Designing a nanobody against a lysine-rich surface of an Arenicella YpeB-like protein

The site on this peptidase YpeB-like protein from Arenicella posed a problem of mixed chemistry. Its strands carried several lysines, charged at the tip but greasy along the stem, among methionine, isoleucine and small polar residues, beside an acidic loop. A binder had to cover the nonpolar parts without stranding the polar groups. All structures and binding effects described here were computed, and none was measured.

Target sequence: MKHLNTLAAASSLLVATLAPIHSAQAAEVSSAGQAISICKEKAQIAHPDYKMSKSTKIREKRGVYNITLKVITEAENIKAYCKVTKDGEVSYAKA

Starting nanobody: QVQLQESGGGLVQAGGSLRLSCAASGSIGENSYTTWYRQAPGKQREWVATMFDDGEINYASSVEGRFTLSRDNAKNTVYLQMNSLKPEDTAVYYCNLDDDDGNYWGQGTQVTVSS

Computed backbone of the complex, before any changes:
């Protein structure tokens, strides 16, 4: 038995709900505090057993923030390096 | 280089107290911080508490309100005061020190809490 209900074509209601504007990464990064926050977010994503982190160094050079994070996970302490540009581009790597 | 020595572990009844010490010797580099971890038999290592060089302290939720970190800078020693001990606090407690030059572990001290 086949239901050939083609009425679905009449109800293709495309509600393109605009996603809430939550991304601060589209905005210019203009302070060390913003750059540190971005790095901490990357650390949370990179480490599933993440507990917390703290910046131990920050250096700005030619619009790039160079940040050293100390990341505390459930099992270990991890040193990480993070670079954040004024345009919000981020690179993150474990030491 | 840094060498770490834990001490102060032992056997204690539930509800009791112990104070652990993590004494650092050698040359401590910049941006140091000290963390206590613990590991019970057959379990994964667990973060307990961290003290940063600026004095900021953070505790795991399982120990907050019962455990207190403190530091004696003259002795390069971090203390973990453990109050209201429970059998589930039984573990080998390790201190870790990380600085700009390296990451260092002590050998651990056994804490056993009996009911």
């Amino acid at each position: 038995m086949k239901h050939l209900n083609t009425l679905a074509a009449a109800s293709s209601l495309l509600v393109a709900t605009l996603a809430p504007i939550h991304s601060a990464q589209a905005a210019e990064v203009s302070s060390a505090g913003q750059a540190i926050s971005i790095c901490k977010e990357k650390a949370q994503i990179a480490h599933p057993d993440y507990k917390m982190s703290k910046s131990t160094k920050i250096r700005e050079k030619r619009g790039v923030y160079n940040i050293t994070l100390k990341v505390i996970t459930e099992a270990e302490n991890i040193k990480a390096y993070c670079k954040v540009t004024k345009d919000g581009e981020v690179s993150y790597a474990k030491a | 280089q840094v060498q770490l020595q834990e001490s102060g572990g032992g056997l204690v009844q539930a509800g009791g107290s112990l104070r652990l010490s993590c004494a650092a010797s050698g040359s401590i580099g910049e941006n140091s911080y000290t963390t206590w971890y613990r590991q019970a038999p057959g379990k994964q290592r667990e973060w307990v508490a961290t003290m940063f060089d600026d004095g900021e302290i953070n505790y795991a939720s399982s120990v907050e309100g019962r455990f207190t970190l403190s530091r004696d800078n003259a002795k390069n020693t971090v203390y973990l005061q453990m109050n209201s001990l429970k059998p589930e606090d039984t573990a080998v407690y390790y201190c870790n020190l990380d600085d700009d030059d390296g990451n260092y572990w002590g050998q651990g001290t056994q804490v056993t809490v009996s009911s």

Residues are numbered sequentially along each chain, and substitutions always refer to the binder. At the start, the binder's CDR2 lay over target Met52 and Lys54, its framework met the Glu74–Glu76 loop, and CDR1 and CDR3 converged on target Asn77. Each candidate was made from and compared with the parent, the best design up to that point.

F52Q/D54W, in CDR2, scored below the parent. Binder Phe52 had rested against target Met52 and Lys54, while Asp54 formed a salt bridge with that lysine. The candidate had no reliable pose, so losing the nonpolar cover, the charge pair or both was only a plausible explanation.

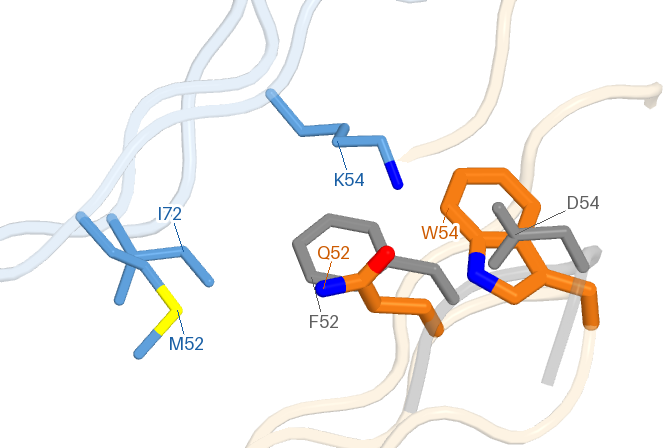
F52Q/D54W near target Met52, Lys54 and Ile72, with old side chains in gray, new ones in orange and target residues in blue. Dashes in these pictures mark polar contacts in a single prediction; some don't hold up in repeat predictions, and the text doesn't count them.

D98Y, in CDR3, raised predicted affinity greatly and became the parent. The aspartate had only grazed target Lys79, whereas the tyrosine lay against Asn77, Ile78 and Lys79, suggesting that this stretch of strand rewarded a broad, uncharged side chain. Binder Asp100 also switched its salt bridge from target Lys57 to Lys79, and binder Glu46 moved away from the like charge of target Glu74.

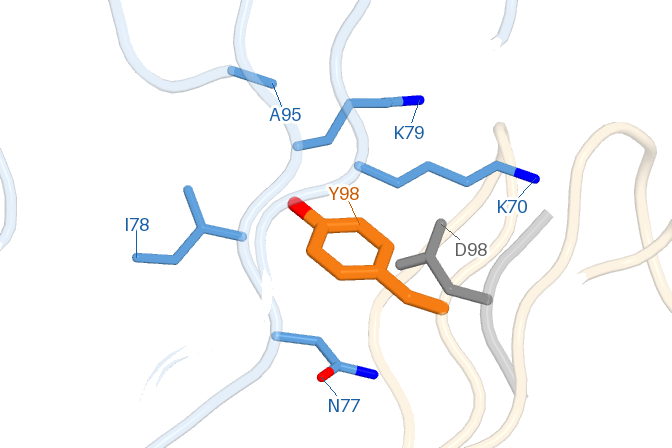
D98Y with target Lys70, Asn77, Ile78 and Lys79.

T35Y/N58M ranked far lower. Binder Thr35, in CDR1, had hydrogen-bonded to target Asn77, and Asn58, in CDR2, had touched target Met52. No dependable pose emerged. A tyrosine may have been too large for the threonine's place, though the pair did not separate the two effects.

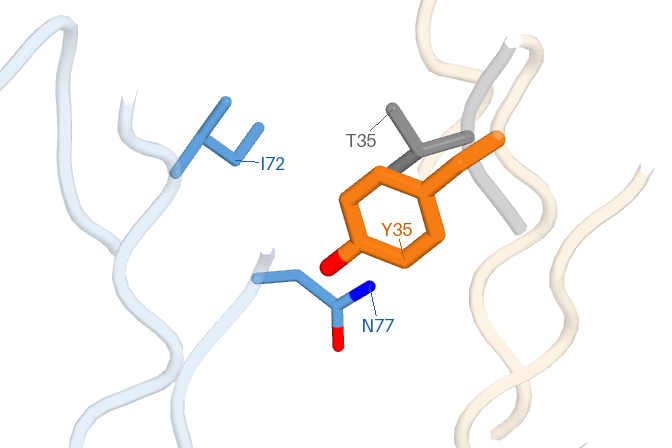
T35Y beside target Ile72 and Asn77.

Y98L/D100L was predicted to bind much more weakly. It replaced both the ring lying along target Asn77 to Lys79 and the carboxylate paired with Lys79. The model could not place this binder with confidence, leaving open which CDR3 change mattered more.

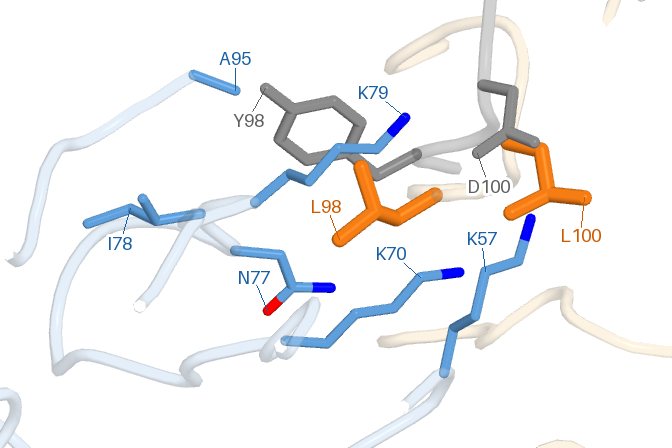
Y98L/D100L with target Lys57, Lys70 and Asn77 to Lys79.

Y33Q/Y98T was expected to reduce affinity. Binder Tyr33, in CDR1, had covered target Lys70, Ile72 and Asn77 and hydrogen-bonded to the Ile78 backbone. Glutamine reached only Lys70, albeit with a hydrogen bond, and Thr98 merely brushed Lys70 and Asn77. Binder Thr50 and Phe52 also left Ile72. Smaller polar side chains apparently covered too little of this patch.

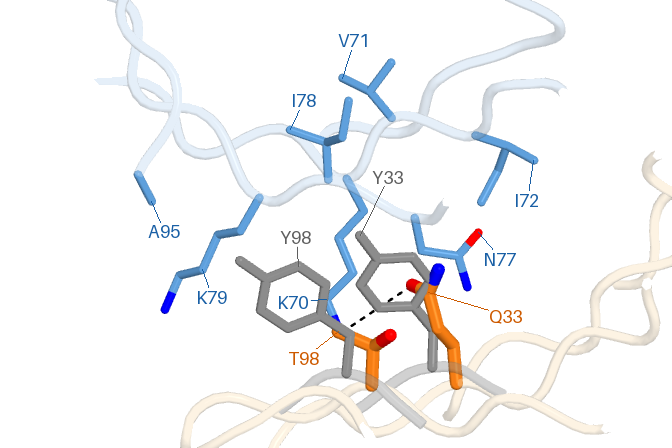
Y33Q/Y98T facing target Lys70, Ile72 and Asn77 to Lys79.

With Y33W/D100A, predicted affinity was far lower. Tryptophan kept contact with target Lys70 and Asn77 but lost Ile72 and the bond to Ile78, while Ala100 gave up the Lys79 salt bridge and found no stable partner. Both candidates lacking binder Asp100 had now fallen steeply, which suggested a role for its charge, although neither changed it alone.

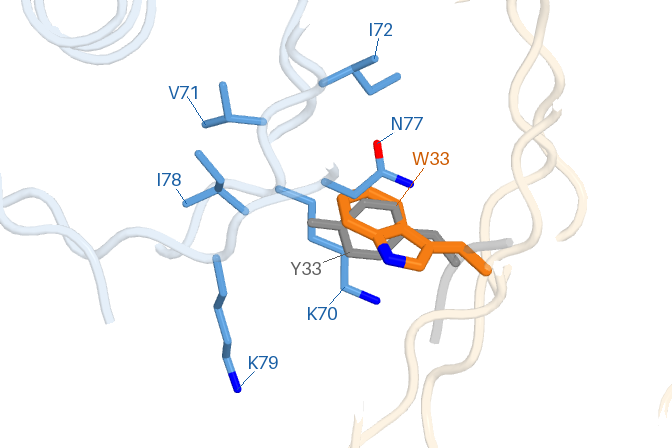
Y33W near target Lys70, Ile72, Asn77 and Ile78.

N31H/N96T scored above the parent and replaced it. In CDR1, His31 retained the backbone hydrogen bond to target Lys70 and added contact with Thr56 and Lys57. In CDR3, Thr96 preserved the hydrogen bond to target Asn77 with less packing, and binder Asp100 gained a backbone bond to target Lys79. The histidine's wider reach may have helped, but the gain belonged to the pair.

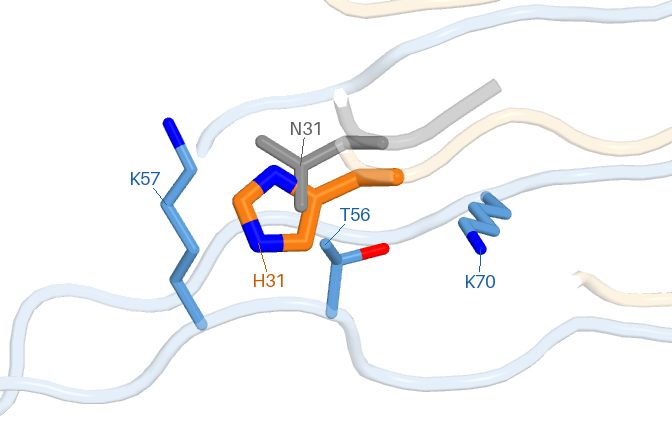
N31H beside target Thr56, Lys57 and Lys70.

T35Q ranked far below the parent. The hydrogen bond from binder Thr35 to target Asn77 gave way to a complex with no trustworthy pose. Glutamine can also form hydrogen bonds, so polarity alone seemed insufficient. Together with the earlier tyrosine, this pointed to a need for a short side chain.

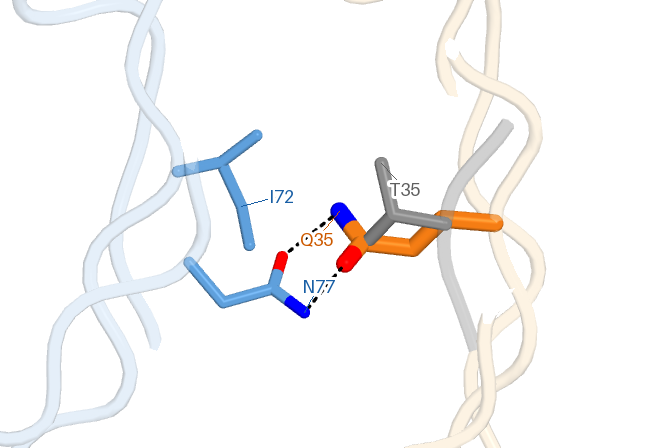
T35Q with target Ile72 and Asn77.

Y33F/Y98F left predicted affinity about the same, and the parent was kept. Phe33 shifted toward target Lys54 and Thr56, keeping Lys70 but leaving Ile72, Asn77 and Ile78. Phe98 held the tyrosine's contacts and added packing and a backbone bond at Lys70. Binder Thr35 lost its bond to Asn77, so gains and losses may have cancelled, but the two hydroxyls appeared dispensable as a pair.

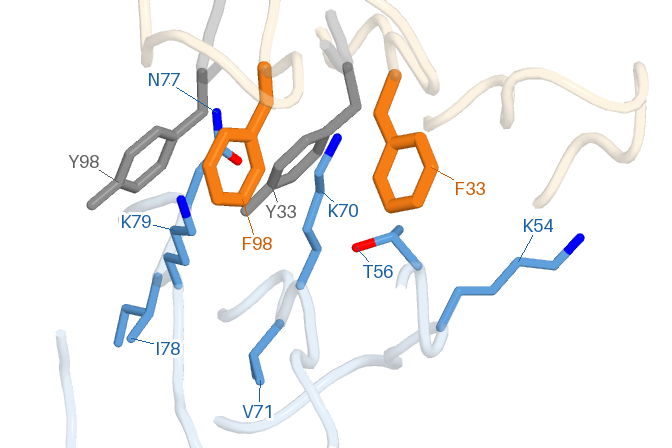
Y33F/Y98F among target Lys54, Thr56, Lys70 and Asn77 to Lys79.

Y33L/Y98L was predicted to bind more tightly and was carried forward. Leu33 covered target Lys70, Ile72 and Asn77 without the bond to Ile78, and Leu98 added Lys70 to the tyrosine's contacts. Binder Asp100 gained a salt bridge to Lys70, while His31 left Lys57. Branched aliphatic side chains seemed to fit well around the lysine stems. The result also cast more suspicion on D100L in the earlier Y98L/D100L pair, although the background had changed.

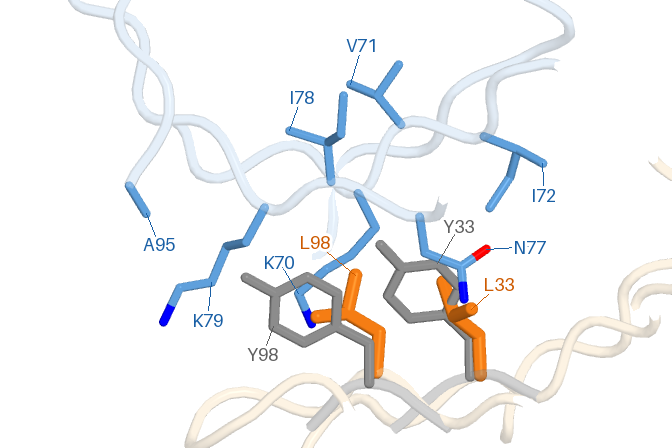
Y33L/Y98L against target Lys70, Ile72 and Asn77 to Lys79.

L33S/T50L scored far below the parent. Serine hydrogen-bonded to target Lys70 but abandoned Ile72 and Asn77. In CDR2, Leu50 kept the threonine's contact with Ile72 and added Met52, while binder Phe52 lost Met52 and Asp100 lost its Lys70 salt bridge. As with glutamine at position 33, a hydrogen bond seemed a poor trade for nonpolar cover, though Leu50 may have contributed.

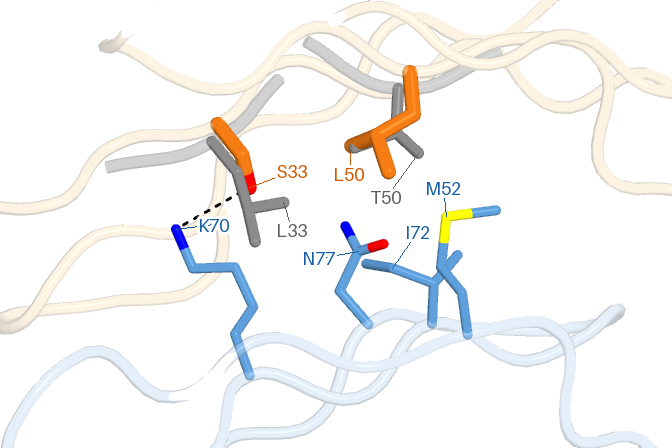
L33S/T50L with target Met52, Lys70, Ile72 and Asn77.

F52K/N103P was expected to reduce affinity sharply. The new lysine still touched target Met52 but no longer Lys54, which could have repelled it. In CDR3, proline lost the hydrogen bond that Asn103 had made to the target Asn77 backbone. Binder Leu33, Thr35 and Tyr37 also lost contacts with Asn77, so the disruption spread beyond the substituted positions.

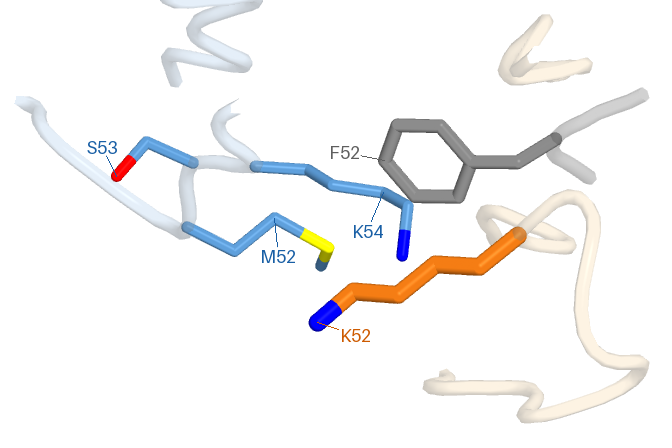
F52K near target Met52, Ser53 and Lys54.

For E56R/T96N, predicted affinity was lower. Binder Glu56, in CDR2, had lain against target Lys54 and formed a salt bridge with it, whereas arginine hardly reached it. Asn96 kept the hydrogen bond to target Asn77, but binder Leu33 lost both Ile72 and Asn77. Either the charge reversal or a disturbance around position 96 could have been responsible.

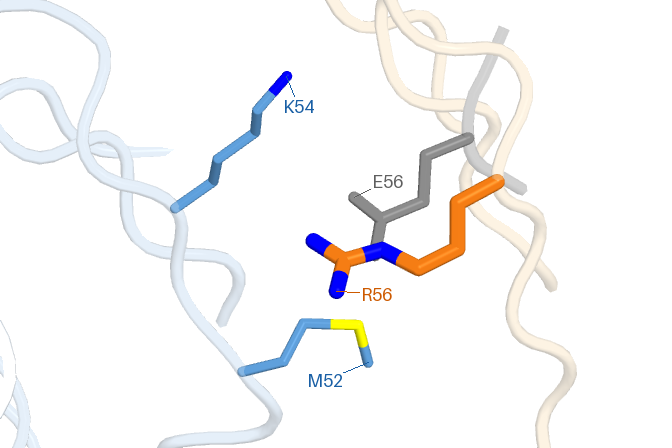
E56R with target Met52 and Lys54.

T96N/L98F ranked much lower. Binder Thr96 had bonded to target Asn77, and Leu98 had spanned Lys70 and Asn77 to Lys79, but the candidate's placement was too uncertain to read new contacts. Each replacement had been tolerated in an earlier background, so they may have fitted poorly together or alongside binder Leu33.

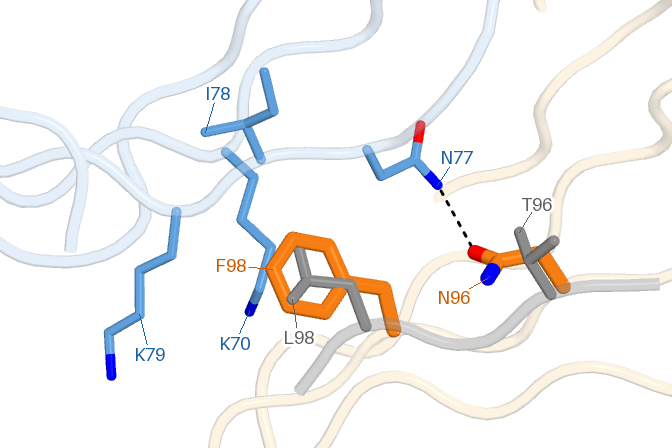
T96N/L98F facing target Lys70 and Asn77 to Lys79.

E56P/N58L scored level with the parent and was not adopted. Proline gave up the salt bridge and nearly all contact with target Lys54, while leucine touched Met52 as the asparagine had. The Glu56 salt bridge therefore looked nonessential, unless the leucine had compensated for its loss.

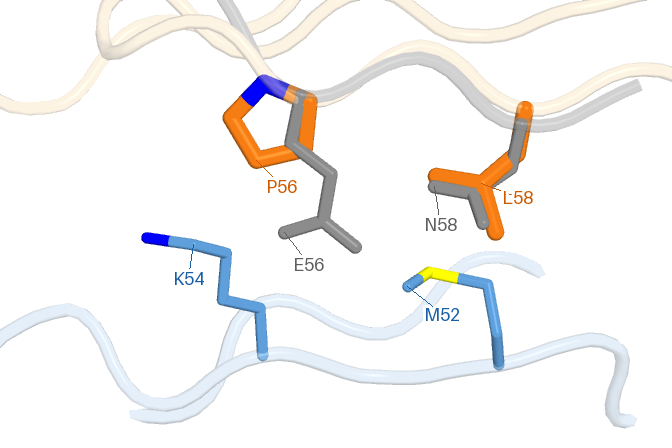
E56P/N58L beside target Met52 and Lys54.

L98D was predicted to bind more weakly. Aspartate formed a salt bridge with target Lys70 and still touched Asn77, but lost Ile78 and Lys79. Binder Asn103 also lost its bond to Asn77, and Trp105 left target Glu76. This single substitution agreed with D98Y in suggesting that covering the strand was worth more here than a charge.

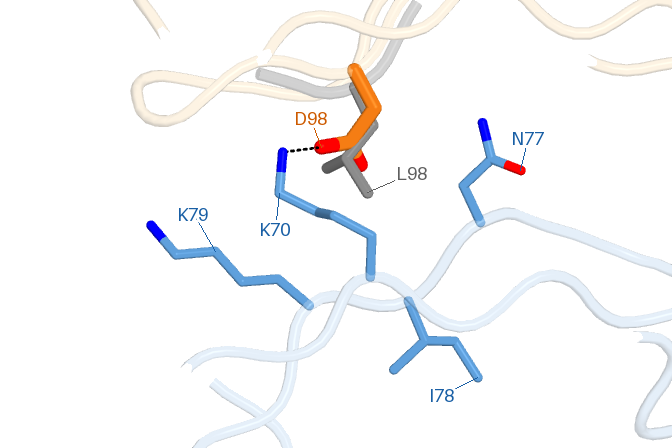
L98D with target Lys70, Asn77, Ile78 and Lys79.

The best design overall carried N31H/Y33L/N96T/D98L. It ranked far above the starting nanobody, and its interface was predicted with confidence.

Final nanobody: QVQLQESGGGLVQAGGSLRLSCAASGSIGEHSLTTWYRQAPGKQREWVATMFDDGEINYASSVEGRFTLSRDNAKNTVYLQMNSLKPEDTAVYYCTLLDDDGNYWGQGTQVTVSS

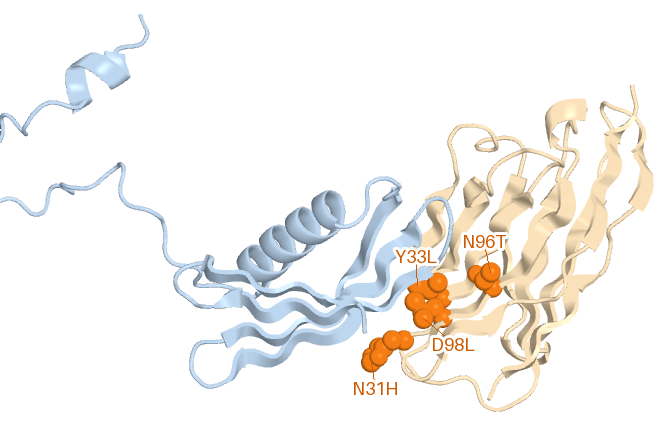
The final complex, with the target in pale blue, the binder in pale orange and side chains that differ from the start as orange spheres.

The predictions favored nonpolar cover over target Lys70, Ile72 and Asn77 to Lys79, best supplied by leucines at binder positions 33 and 98. Tyrosine or phenylalanine served in some combinations. Around target Asn77 they favored short hydrogen-bonding side chains, namely binder Thr35, Thr96 and Asn103, with the clearest evidence at position 35. They also supported keeping binder Asp100 near target Lys70 and Lys79, and Phe52 and Asp54 near target Met52 and Lys54, although these were only changed in pairs. Binder His31 was favored together with Thr96, and positions 56 and 58 appeared more permissive. Framework Tyr37, Arg45 and Trp47 held the target's acidic loop but were never varied.

The changes to avoid, by these predictions, were longer side chains at binder position 35, small polar or acidic ones at 98, and probably polar replacements or tryptophan at 33, loss of the acid at 100, and positive charges facing target Lys54. Even on this lysine-rich surface, a new salt bridge or hydrogen bond was not expected to make up for lost nonpolar contact at positions 33 and 98.